Nanobody design against a Stage 0 sporulation protein A homolog

The target was a Stage 0 sporulation protein A homolog from Moorellaceae, possibly a single domain of it. Its site combined a largely hydrophobic helical face near the N-terminus with a loop and short helix from much later in the chain. The binder was a 116-residue nanobody. All structures were modelled, and every binding outcome was a prediction from those models, not a measurement.

Target sequence: MAMRVLIIEDNDLNLELLLAILEQLDLQMELLTATDGRQGWEIFQKEGPDLVFLDMQLPVVDGFILAGRMKQARPQTVIVGITAYAMTGDRERVLASGCDHYLAKPVTPAAVRNCSPRFLGSHKRAIQRPAALINA

Starting nanobody: EVKLVESGGGLVQPGGSLRLSCAASGSSFRFYFMGWYRQTPGKQRDLVADIPSDGRANYGDSVKGRFTISRDNTKNTVYLQMNSLKPEDTAVYYCYGFVRGRGIYWGQGTQVTVSS

Here is the predicted structure of the unmutated complex.
């Protein structure tokens, strides 16, 4: 059964980047996207994702509040909070909001892999894809 | 078309060092990030290290403290300095890079063999 992943990100470049990174991680994923917090909340409730990548700096909707609502609604959903800068206390704020993990921008494949190695690596039986998928 | 070309692989004794280079040929595109992964037969791909154009390098746990990634943005080139090499580091090392609007590009790989 494919892991259902929701990405909540309003910036086109950041969304493109994260989609490309996740496709490279050689995981079976169903990728869902939302470009604002209201759409993200609607999709979250409808689809019940296993994993959420949440940009904490969303316009209009406070990402920290949204993280709390999502965790209350579905405690089993893993939430990775993404923030623009890692300042003193930023990690603690993100985790206190209900996020299970924290990622500082700029995100890269290695940073995403390192963010939650047990969860992202829990697919130890994951597809061993030939190099062709990477050399496309 | 853009090609990533790796160099610097080879045979080295345990404890030794190698420096890998990867350059984009025939391209003026800016890479948002560049990096390295490695493939050992029978194992999952290992994301070794990568670095964005304006940010901090990221390393896999097995290489942190031993490997150093750096890049020259003006040449679209990324380097991987590999120190204190172990037999477990034996793999084909592939370069990769991301270009906005075009996606991720991969190289053809360079063999690194660490053997006593």
């Amino acid at each position: 059964m494919a892991m259902r992943v929701l990405i909540i990100e309003d910036n086109d470049l950041n969304l493109e980047l994260l989609l490309a990174i996740l496709e490279q991680l050689d995981l079976q994923m169903e990728l869902l996207t939302a470009t604002d917090g209201r759409q993200g909340w609607e999709i979250f409730q409808k689809e019940g994702p296993d994993l959420v990548f949440l940009d904490m700096q969303l316009p209009v909707v406070d990402g920290f509040i949204l993280a709390g609502r999502m965790k209350q609604a579905r405690p089993q959903t893993v939430i990775v909070g993404i923030t623009a800068y890692a300042m003193t206390g930023d990690r603690e704020r993100v985790l206190a909001s209900g996020c299970d993990h924290y990622l500082a921008k700029p995100v890269t494949p290695a940073a995403v892999r390192n963010c939650s190695p047990r969860f992202l690596g829990s697919h130890k039986r994951a597809i061993q894809r030939p190099a062709a998928l990477i050399n496309a | 078309e853009v090609k990533l070309v790796e160099s610097g692989g080879g045979l080295v004794q345990p404890g030794g060092s190698l420096r890998l280079s990867c350059a984009a040929s025939g391209s003026s595109f800016r890479f948002y990030f560049m990096g390295w992964y490695r493939q050992t037969p029978g194992k999952q791909r290992d994301l070794v290290a990568d670095i964005p154009s304006d940010g901090r390098a990221n390393y896999g746990d097995s290489v942190k403290g031993r490997f150093t990634i750096s890049r020259d943005n003006t040449k679209n080139t990324v380097y991987l300095q590999m120190n204190s090499l172990k037999p477990e580091d034996t793999a084909v090392y592939y370069c990769y890079g991301f270009v906005r609007g075009r996606g991720i590009y991969w190289g053809q790989g360079t063999q690194v063999t660490v053997s006593s």

Numbering ran sequentially along each chain, without an antibody scheme. The target's helical face included L13, E16, L17, A20, I21 and Q24, and mainly met the nanobody's CDR1 and CDR3. Beside it, the target loop P106 to T108 led into a helix carrying P109, A110, A111, R113 and N114, a stretch that faced CDR2. Each design was made from, and compared with, the current leader, called the baseline, which at first was the starting nanobody.

1. With R100K and I104F, both in CDR3, the nanobody was predicted to bind much more weakly. R100 had rested against target L13, and I104 against target A20 and Q24. The variant could not be placed reliably on the target, so its contacts were unknown. Both replacements preserved the general chemistry, one basic and one hydrophobic, and the old contacts did not explain the drop. The baseline stood.

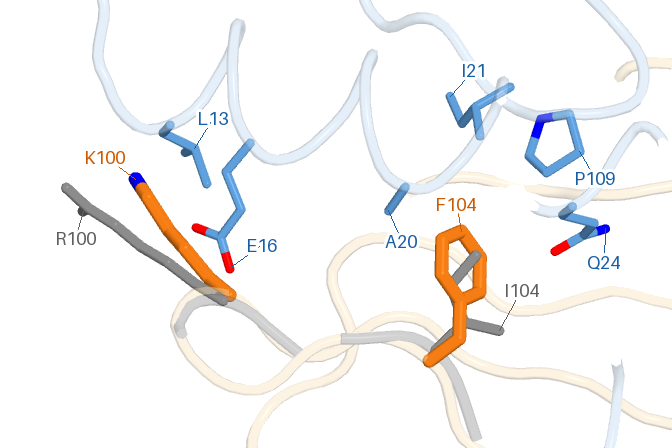
R100K and I104F overlaid on the baseline pose near target L13, A20 and Q24, with old side chains gray, new ones orange and target residues blue. The close-ups each come from a single predicted structure, whose polar contacts are dashed; some don't hold up in repeat predictions, and the text doesn't count them.

2. Combining F33W, D50L and Y96F gave a far lower predicted affinity, with no dependable binding geometry. F33 in CDR1 had bridged the two halves of the site, touching target L17, I21, T108 and P109. D50 in CDR2 had hydrogen-bonded to target T108 and the backbone of A110, while Y96 in CDR3 lay against target P109. Leucine's side chain cannot make such bonds, a plausible cost, though the altered rings may also have mattered.

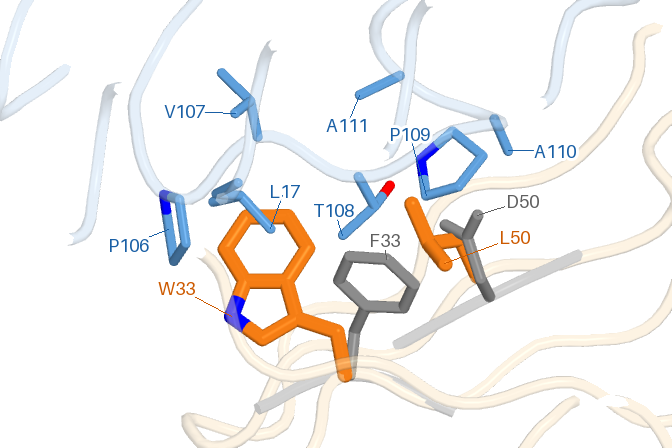
F33W and D50L superimposed on the baseline pose, with target L17, T108, P109 and A110.

3. The design carrying P52T, N58R and G101H came out far behind in the prediction. In CDR2, P52 had sat against target P106 and T108, and N58 had hydrogen-bonded to T108 beside A110 and A111. The backbone of G101 in CDR3 had bonded to target E16. No trustworthy complex emerged. Arginine may have been too long for the place asparagine filled, and replacing proline and glycine could have reshaped both loops.

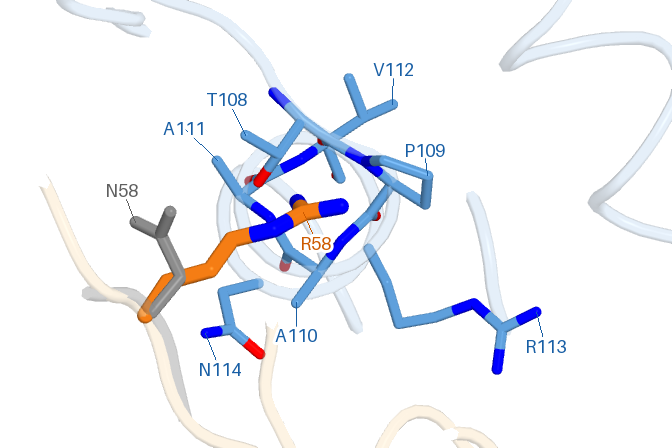
N58R laid onto the baseline pose beside target T108, A110 and A111.

4. N58D together with R102Y made a much poorer predicted binder, whose placement was uncertain. R102 in CDR3 had only grazed target E16. Aspartate is about the size of asparagine, but it lacks the amide's hydrogen-bond donor and would add a negative charge near the binder's own D50. That may have spoiled the bonding around target T108, although losing a positive charge near E16 could also have contributed.

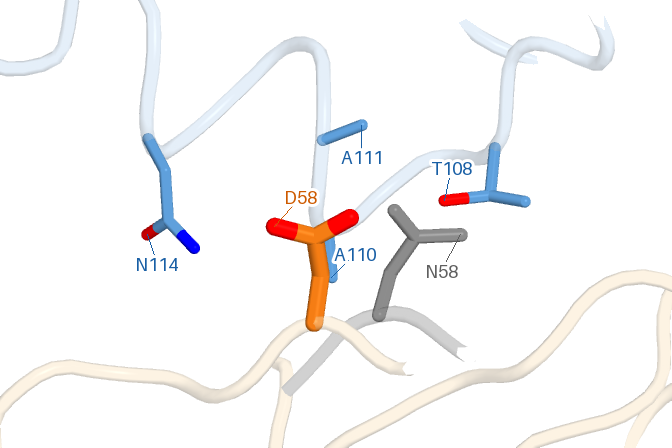
N58D with target T108, A110, A111 and N114.

5. Predicted affinity was lower with N58S, Y59F and R100K. S58 still touched target A110 and A111 but lost the hydrogen bond to T108, presumably because serine was too short. F59 in CDR2 kept its bond to target N114, which came from the backbone and needed no hydroxyl, and K100 stayed against target L13. Framework R45 also let go of target I134. The missing T108 bond was the likeliest cause, though it was not tested alone.

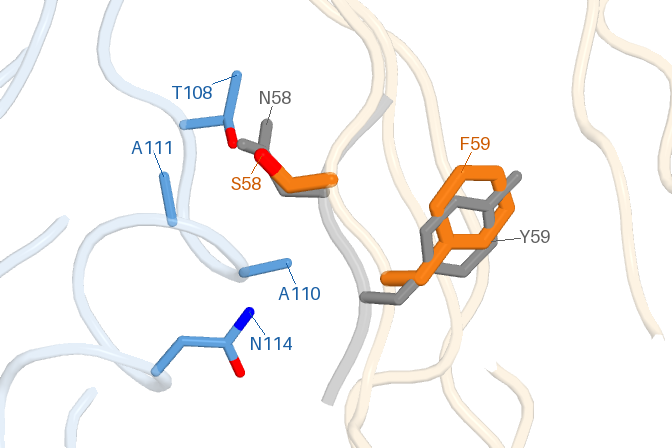
N58S and Y59F alongside target T108, A110, A111 and N114.

6. When F33D, D50L and Y59Q were introduced, the design was predicted to bind far more weakly, and no convincing arrangement was found. On the baseline geometry, these replacements would put a charge among target L17, I21 and P109, and a hydrocarbon against the polar groups of target T108 and A110. Both looked like chemical mismatches. Glutamine could in principle have kept the backbone bond to target N114.

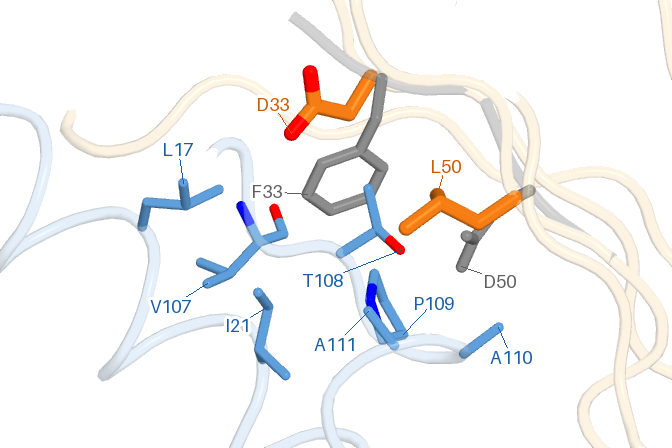
F33D and D50L overlaid on the baseline pose, with target L17, I21, T108 and A110.

7. Y32F, F98N and G101R together put the design well behind in the prediction, by a large margin. Y32 in CDR1 had touched target L17 and P106, and F98 in CDR3 had covered target E16, L17 and A20. The new contacts could not be read with any certainty. A small polar asparagine probably covered L17 poorly, but the lost hydroxyl at 32 and the lost glycine at 101 remained possible causes.

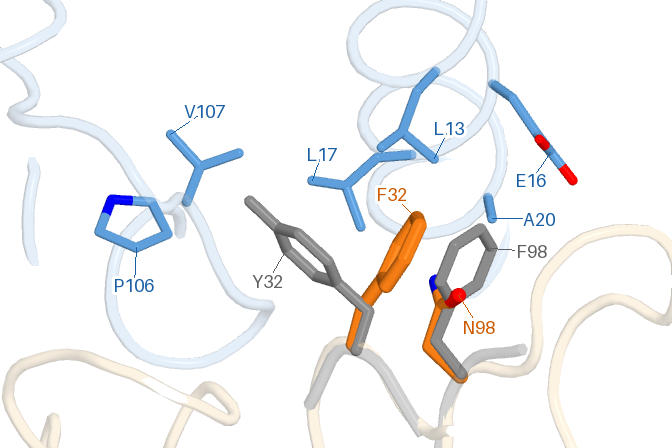
Y32F and F98N superimposed on the baseline pose near target E16, L17, A20 and P106.

8. The pair F98H and R100Q lowered predicted affinity sharply and left the docking unresolved. Histidine kept a ring at 98, but a smaller and more polar one, perhaps a poor partner for target L17 and A20. Glutamine shortened and neutralized the side chain that had lain against target L13. The two effects could not be separated.

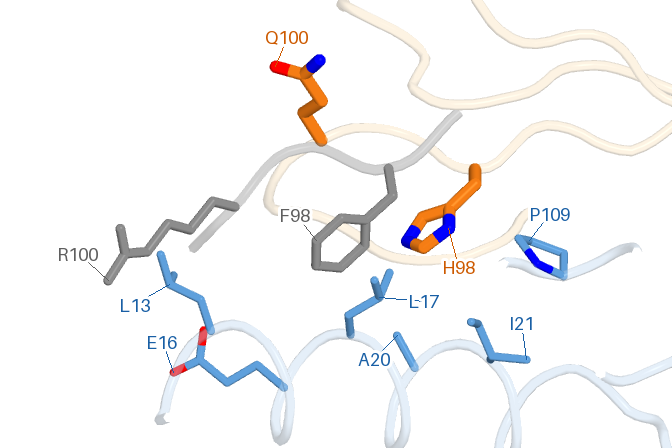
F98H and R100Q with target L13, E16, L17 and A20.

9. A far poorer predicted binder resulted from P52A and R100P. The model offered no firm position for it. Alanine would present less surface to target P106 and T108, while proline at 100 would constrain the CDR3 backbone and remove the long side chain that had reached target L13. Either could have disturbed the fit.

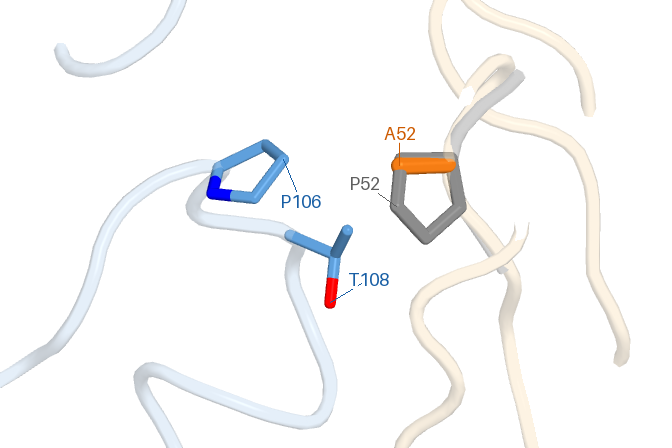
P52A laid onto the baseline pose next to target P106 and T108.

10. With D54N and N58G in CDR2, the nanobody was predicted to bind more weakly. Position 54 only brushed target P106, before and after. G58 lost the bond to target T108 and the contact with A111, keeping just a glancing touch on A110. The nanobody shifted: R100 gained a hydrogen bond to target N14, but D50 no longer nestled against target T108, and R45 left target I134. As in design 5, this suggested that N58 helped seat CDR2. The starting nanobody remained the baseline.

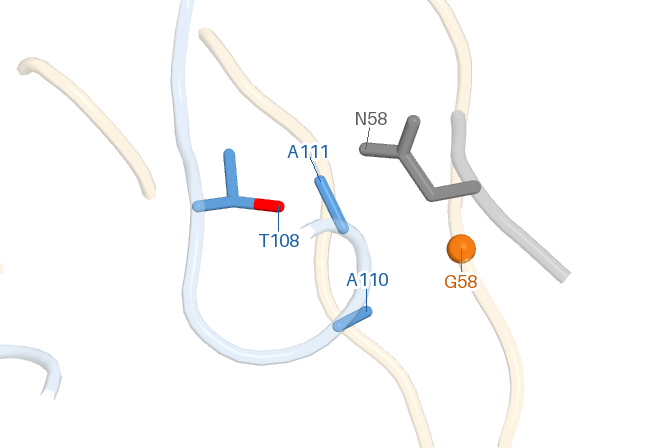
N58G beside target T108, A110 and A111.

11. The combination of S28T, R100K and I104F came out ahead in the prediction and became the baseline. F104 kept the contacts with target A20 and Q24 and reached I21 and P109 as well, so the larger ring plausibly filled more of the hydrophobic surface between the helices. K100 stayed against target L13, while F98 lost target E16 and R45 lost target I134. Yet this design differed from design 1 only by S28T in CDR1, where neither side chain made lasting contact with the target. The contacts did not explain that reversal, so the gain could not be assigned to F104 alone.

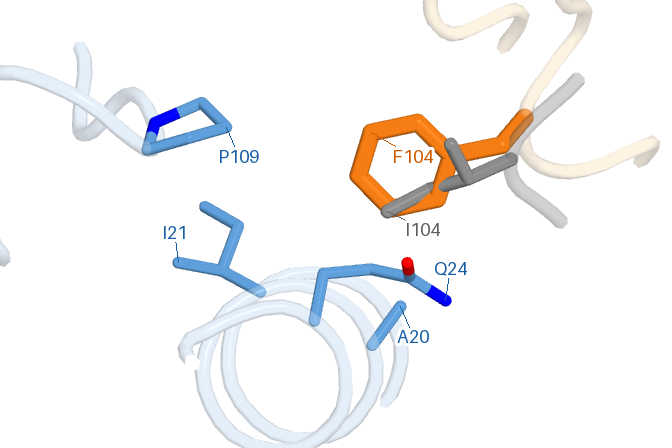
I104F among target A20, I21, Q24 and P109.

12. Against the new baseline, predicted affinity was far lower with P52L, N58Y and K100R, and the complex was poorly defined. Arginine at 100 had been tolerated in the starting nanobody, so suspicion fell on CDR2. Leucine would replace the compact ring against target P106 and T108, and tyrosine would put a bulky ring where a short amide had bonded to T108.

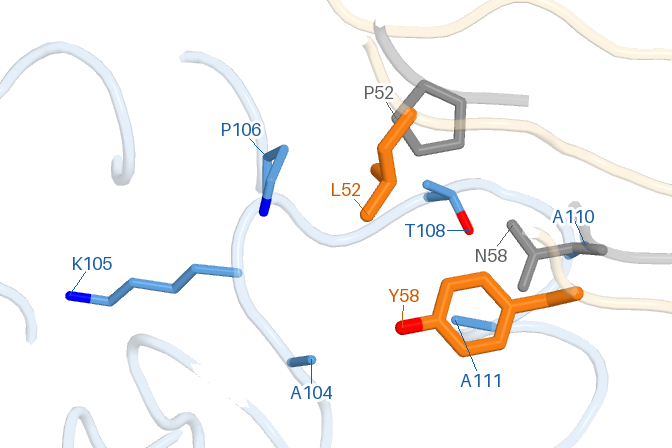
P52L and N58Y with target P106, T108, A110 and A111.

13. F33H with D50K was predicted to bind much more weakly, with no credible binding mode. Histidine would bring polarity to the largely hydrophobic patch around target L17, I21 and P109. Lysine would reverse the charge at the start of the target helix bearing A110. Exposed backbone NH groups at a helix start generally suit an acceptor such as aspartate, and lysine cannot fill that role.

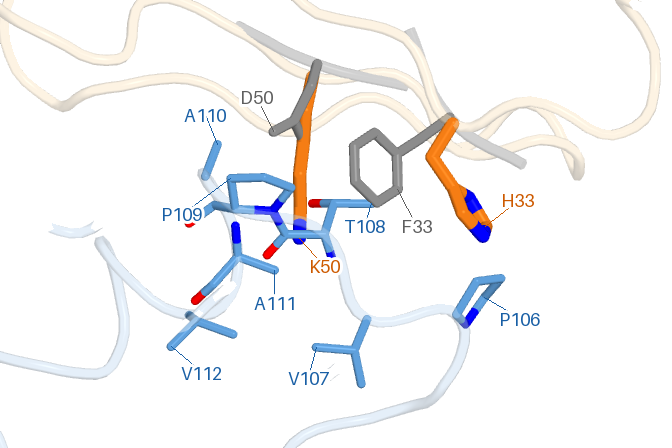
F33H and D50K overlaid on the baseline pose near target T108, P109 and A110.

14. The design with D50E, P52K and Y96K fell far behind in the prediction and could not be docked with confidence. Glutamate kept the charge at 50, but its extra methylene may have misplaced the carboxylate relative to target T108 and A110. The two lysines also put charges where rings had met target P106 and P109, so this was no clean test of length.

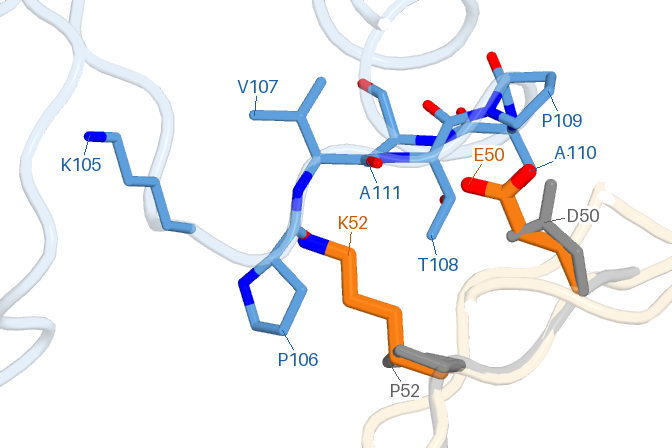
D50E and P52K superimposed on the baseline pose, with target P106, T108, P109 and A110.

15. Y32I, D50Q and D54G yielded a much poorer predicted binder of uncertain orientation. Glutamine can hydrogen-bond, but it is longer than aspartate and neutral, and probably could not reproduce the bonds to target T108 and A110. Isoleucine removed the ring against target L17 and P106, and glycine may have loosened CDR2.

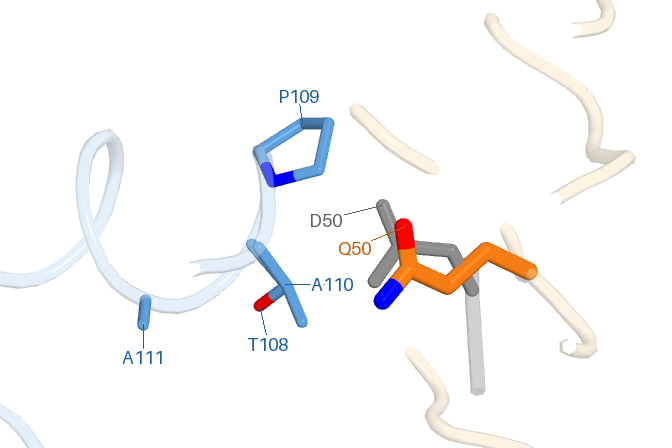
D50Q facing target T108, P109, A110 and A111.

16. Predicted affinity dropped steeply with Y32L, D54T and N58Y, and the interface could not be defined. Position 54 had been marginal, making the other replacements likelier causes. Leucine may not have spanned target L17 and P106 as Y32 had, and tyrosine at 58 again removed the amide that bonded to target T108.

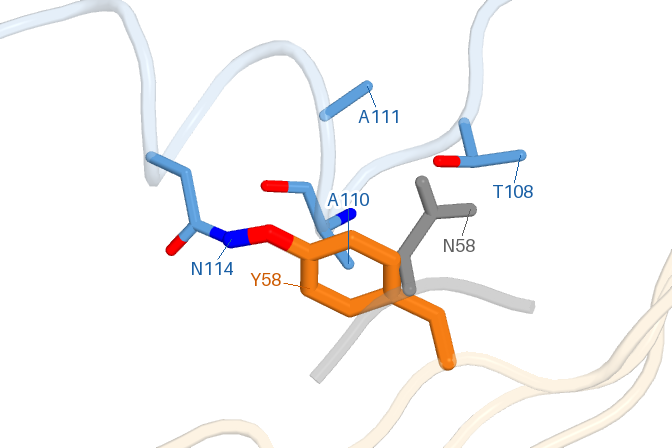
N58Y near target T108, A110, A111 and N114.

17. Carrying F33G, G55I and N58F, the nanobody was predicted to bind far more weakly, and its pose was unreliable. Glycine removed the whole side chain bridging target L17, I21, T108 and P109, and phenylalanine at 58 could not hydrogen-bond to T108. G55 had no persistent target contact, though a branched residue there might have strained CDR2.

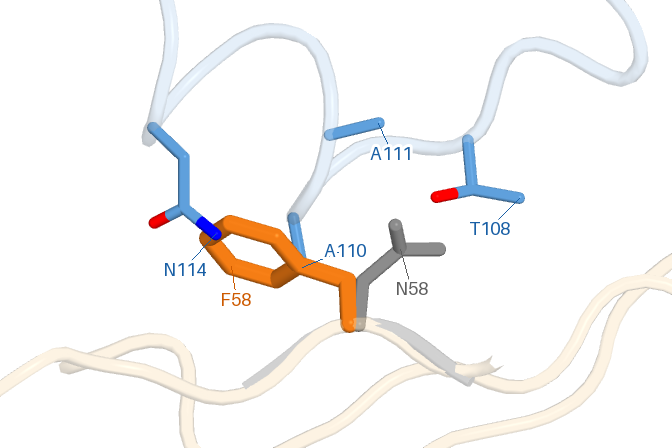
N58F laid onto the baseline pose beside target T108, A110 and A111.

18. R30T and F98Y gave a better predicted binder, which became the baseline. Position 30 in CDR1 had no stable contact with the target in either form, and Y98 lay against target L17 just as F98 had. Tyrosine preserved the six-membered ring that designs 7 and 8 had lost, which may be why it was tolerated. These contacts did not account for the gain, and neither replacement was tested alone.

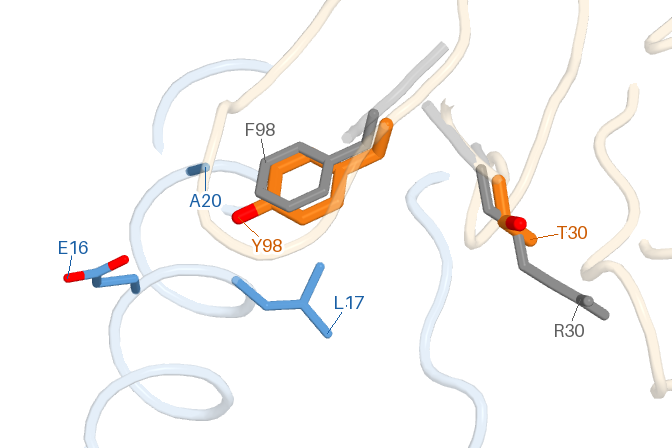
R30T and F98Y in close-up, with target E16, L17 and A20.

Design 18 was the best overall, carrying S28T, R30T, F98Y, R100K and I104F. Its predicted affinity was far higher than that of the starting nanobody, and its interface was modelled with confidence. In that complex, K100 hydrogen-bonded to target N14.

Final nanobody: EVKLVESGGGLVQPGGSLRLSCAASGSTFTFYFMGWYRQTPGKQRDLVADIPSDGRANYGDSVKGRFTISRDNTKNTVYLQMNSLKPEDTAVYYCYGYVKGRGFYWGQGTQVTVSS

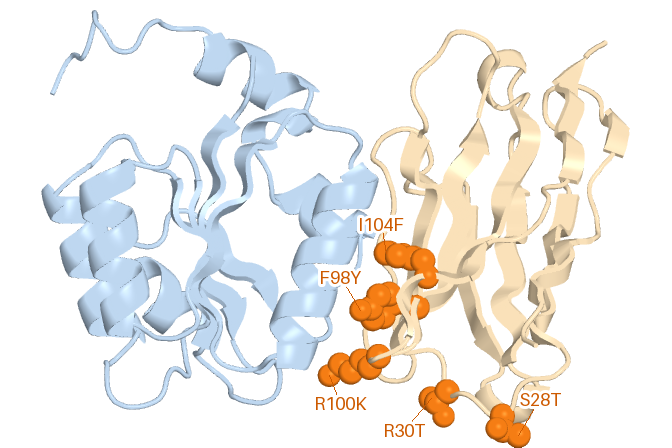
The whole final complex, with the target pale blue, the nanobody pale orange and side chains that differ from the start as orange spheres.

For this target, the predictions favored aromatic cover over the hydrophobic surface and short polar side chains at the loop-to-helix junction. On the binder, that meant Y32, F33 and tyrosine or phenylalanine at 98 around target L17, with Y96 against target P109 and F104 reaching across target A20, I21, Q24 and P109. At the junction, they favored D50 bonding to target T108 and the A110 backbone, N58 bonding to T108, and a compact P52 against target P106. Binder position 59 bonded to target N114 through its backbone, and the best design had lysine at 100 and threonine at 28 and 30, the threonines for no evident structural reason.

The predictions argued against replacing binder F33, D50, P52 or N58, since every design that did so fell behind. Smaller side chains at 58 accompanied milder losses than bulky or charged ones. Small polar residues at 98 and aliphatic ones at 32 also appeared only in much poorer predicted binders. Because replacements always came in groups, and designs 1 and 11 diverged over one subtle change, these preferences were inferences from recurring patterns.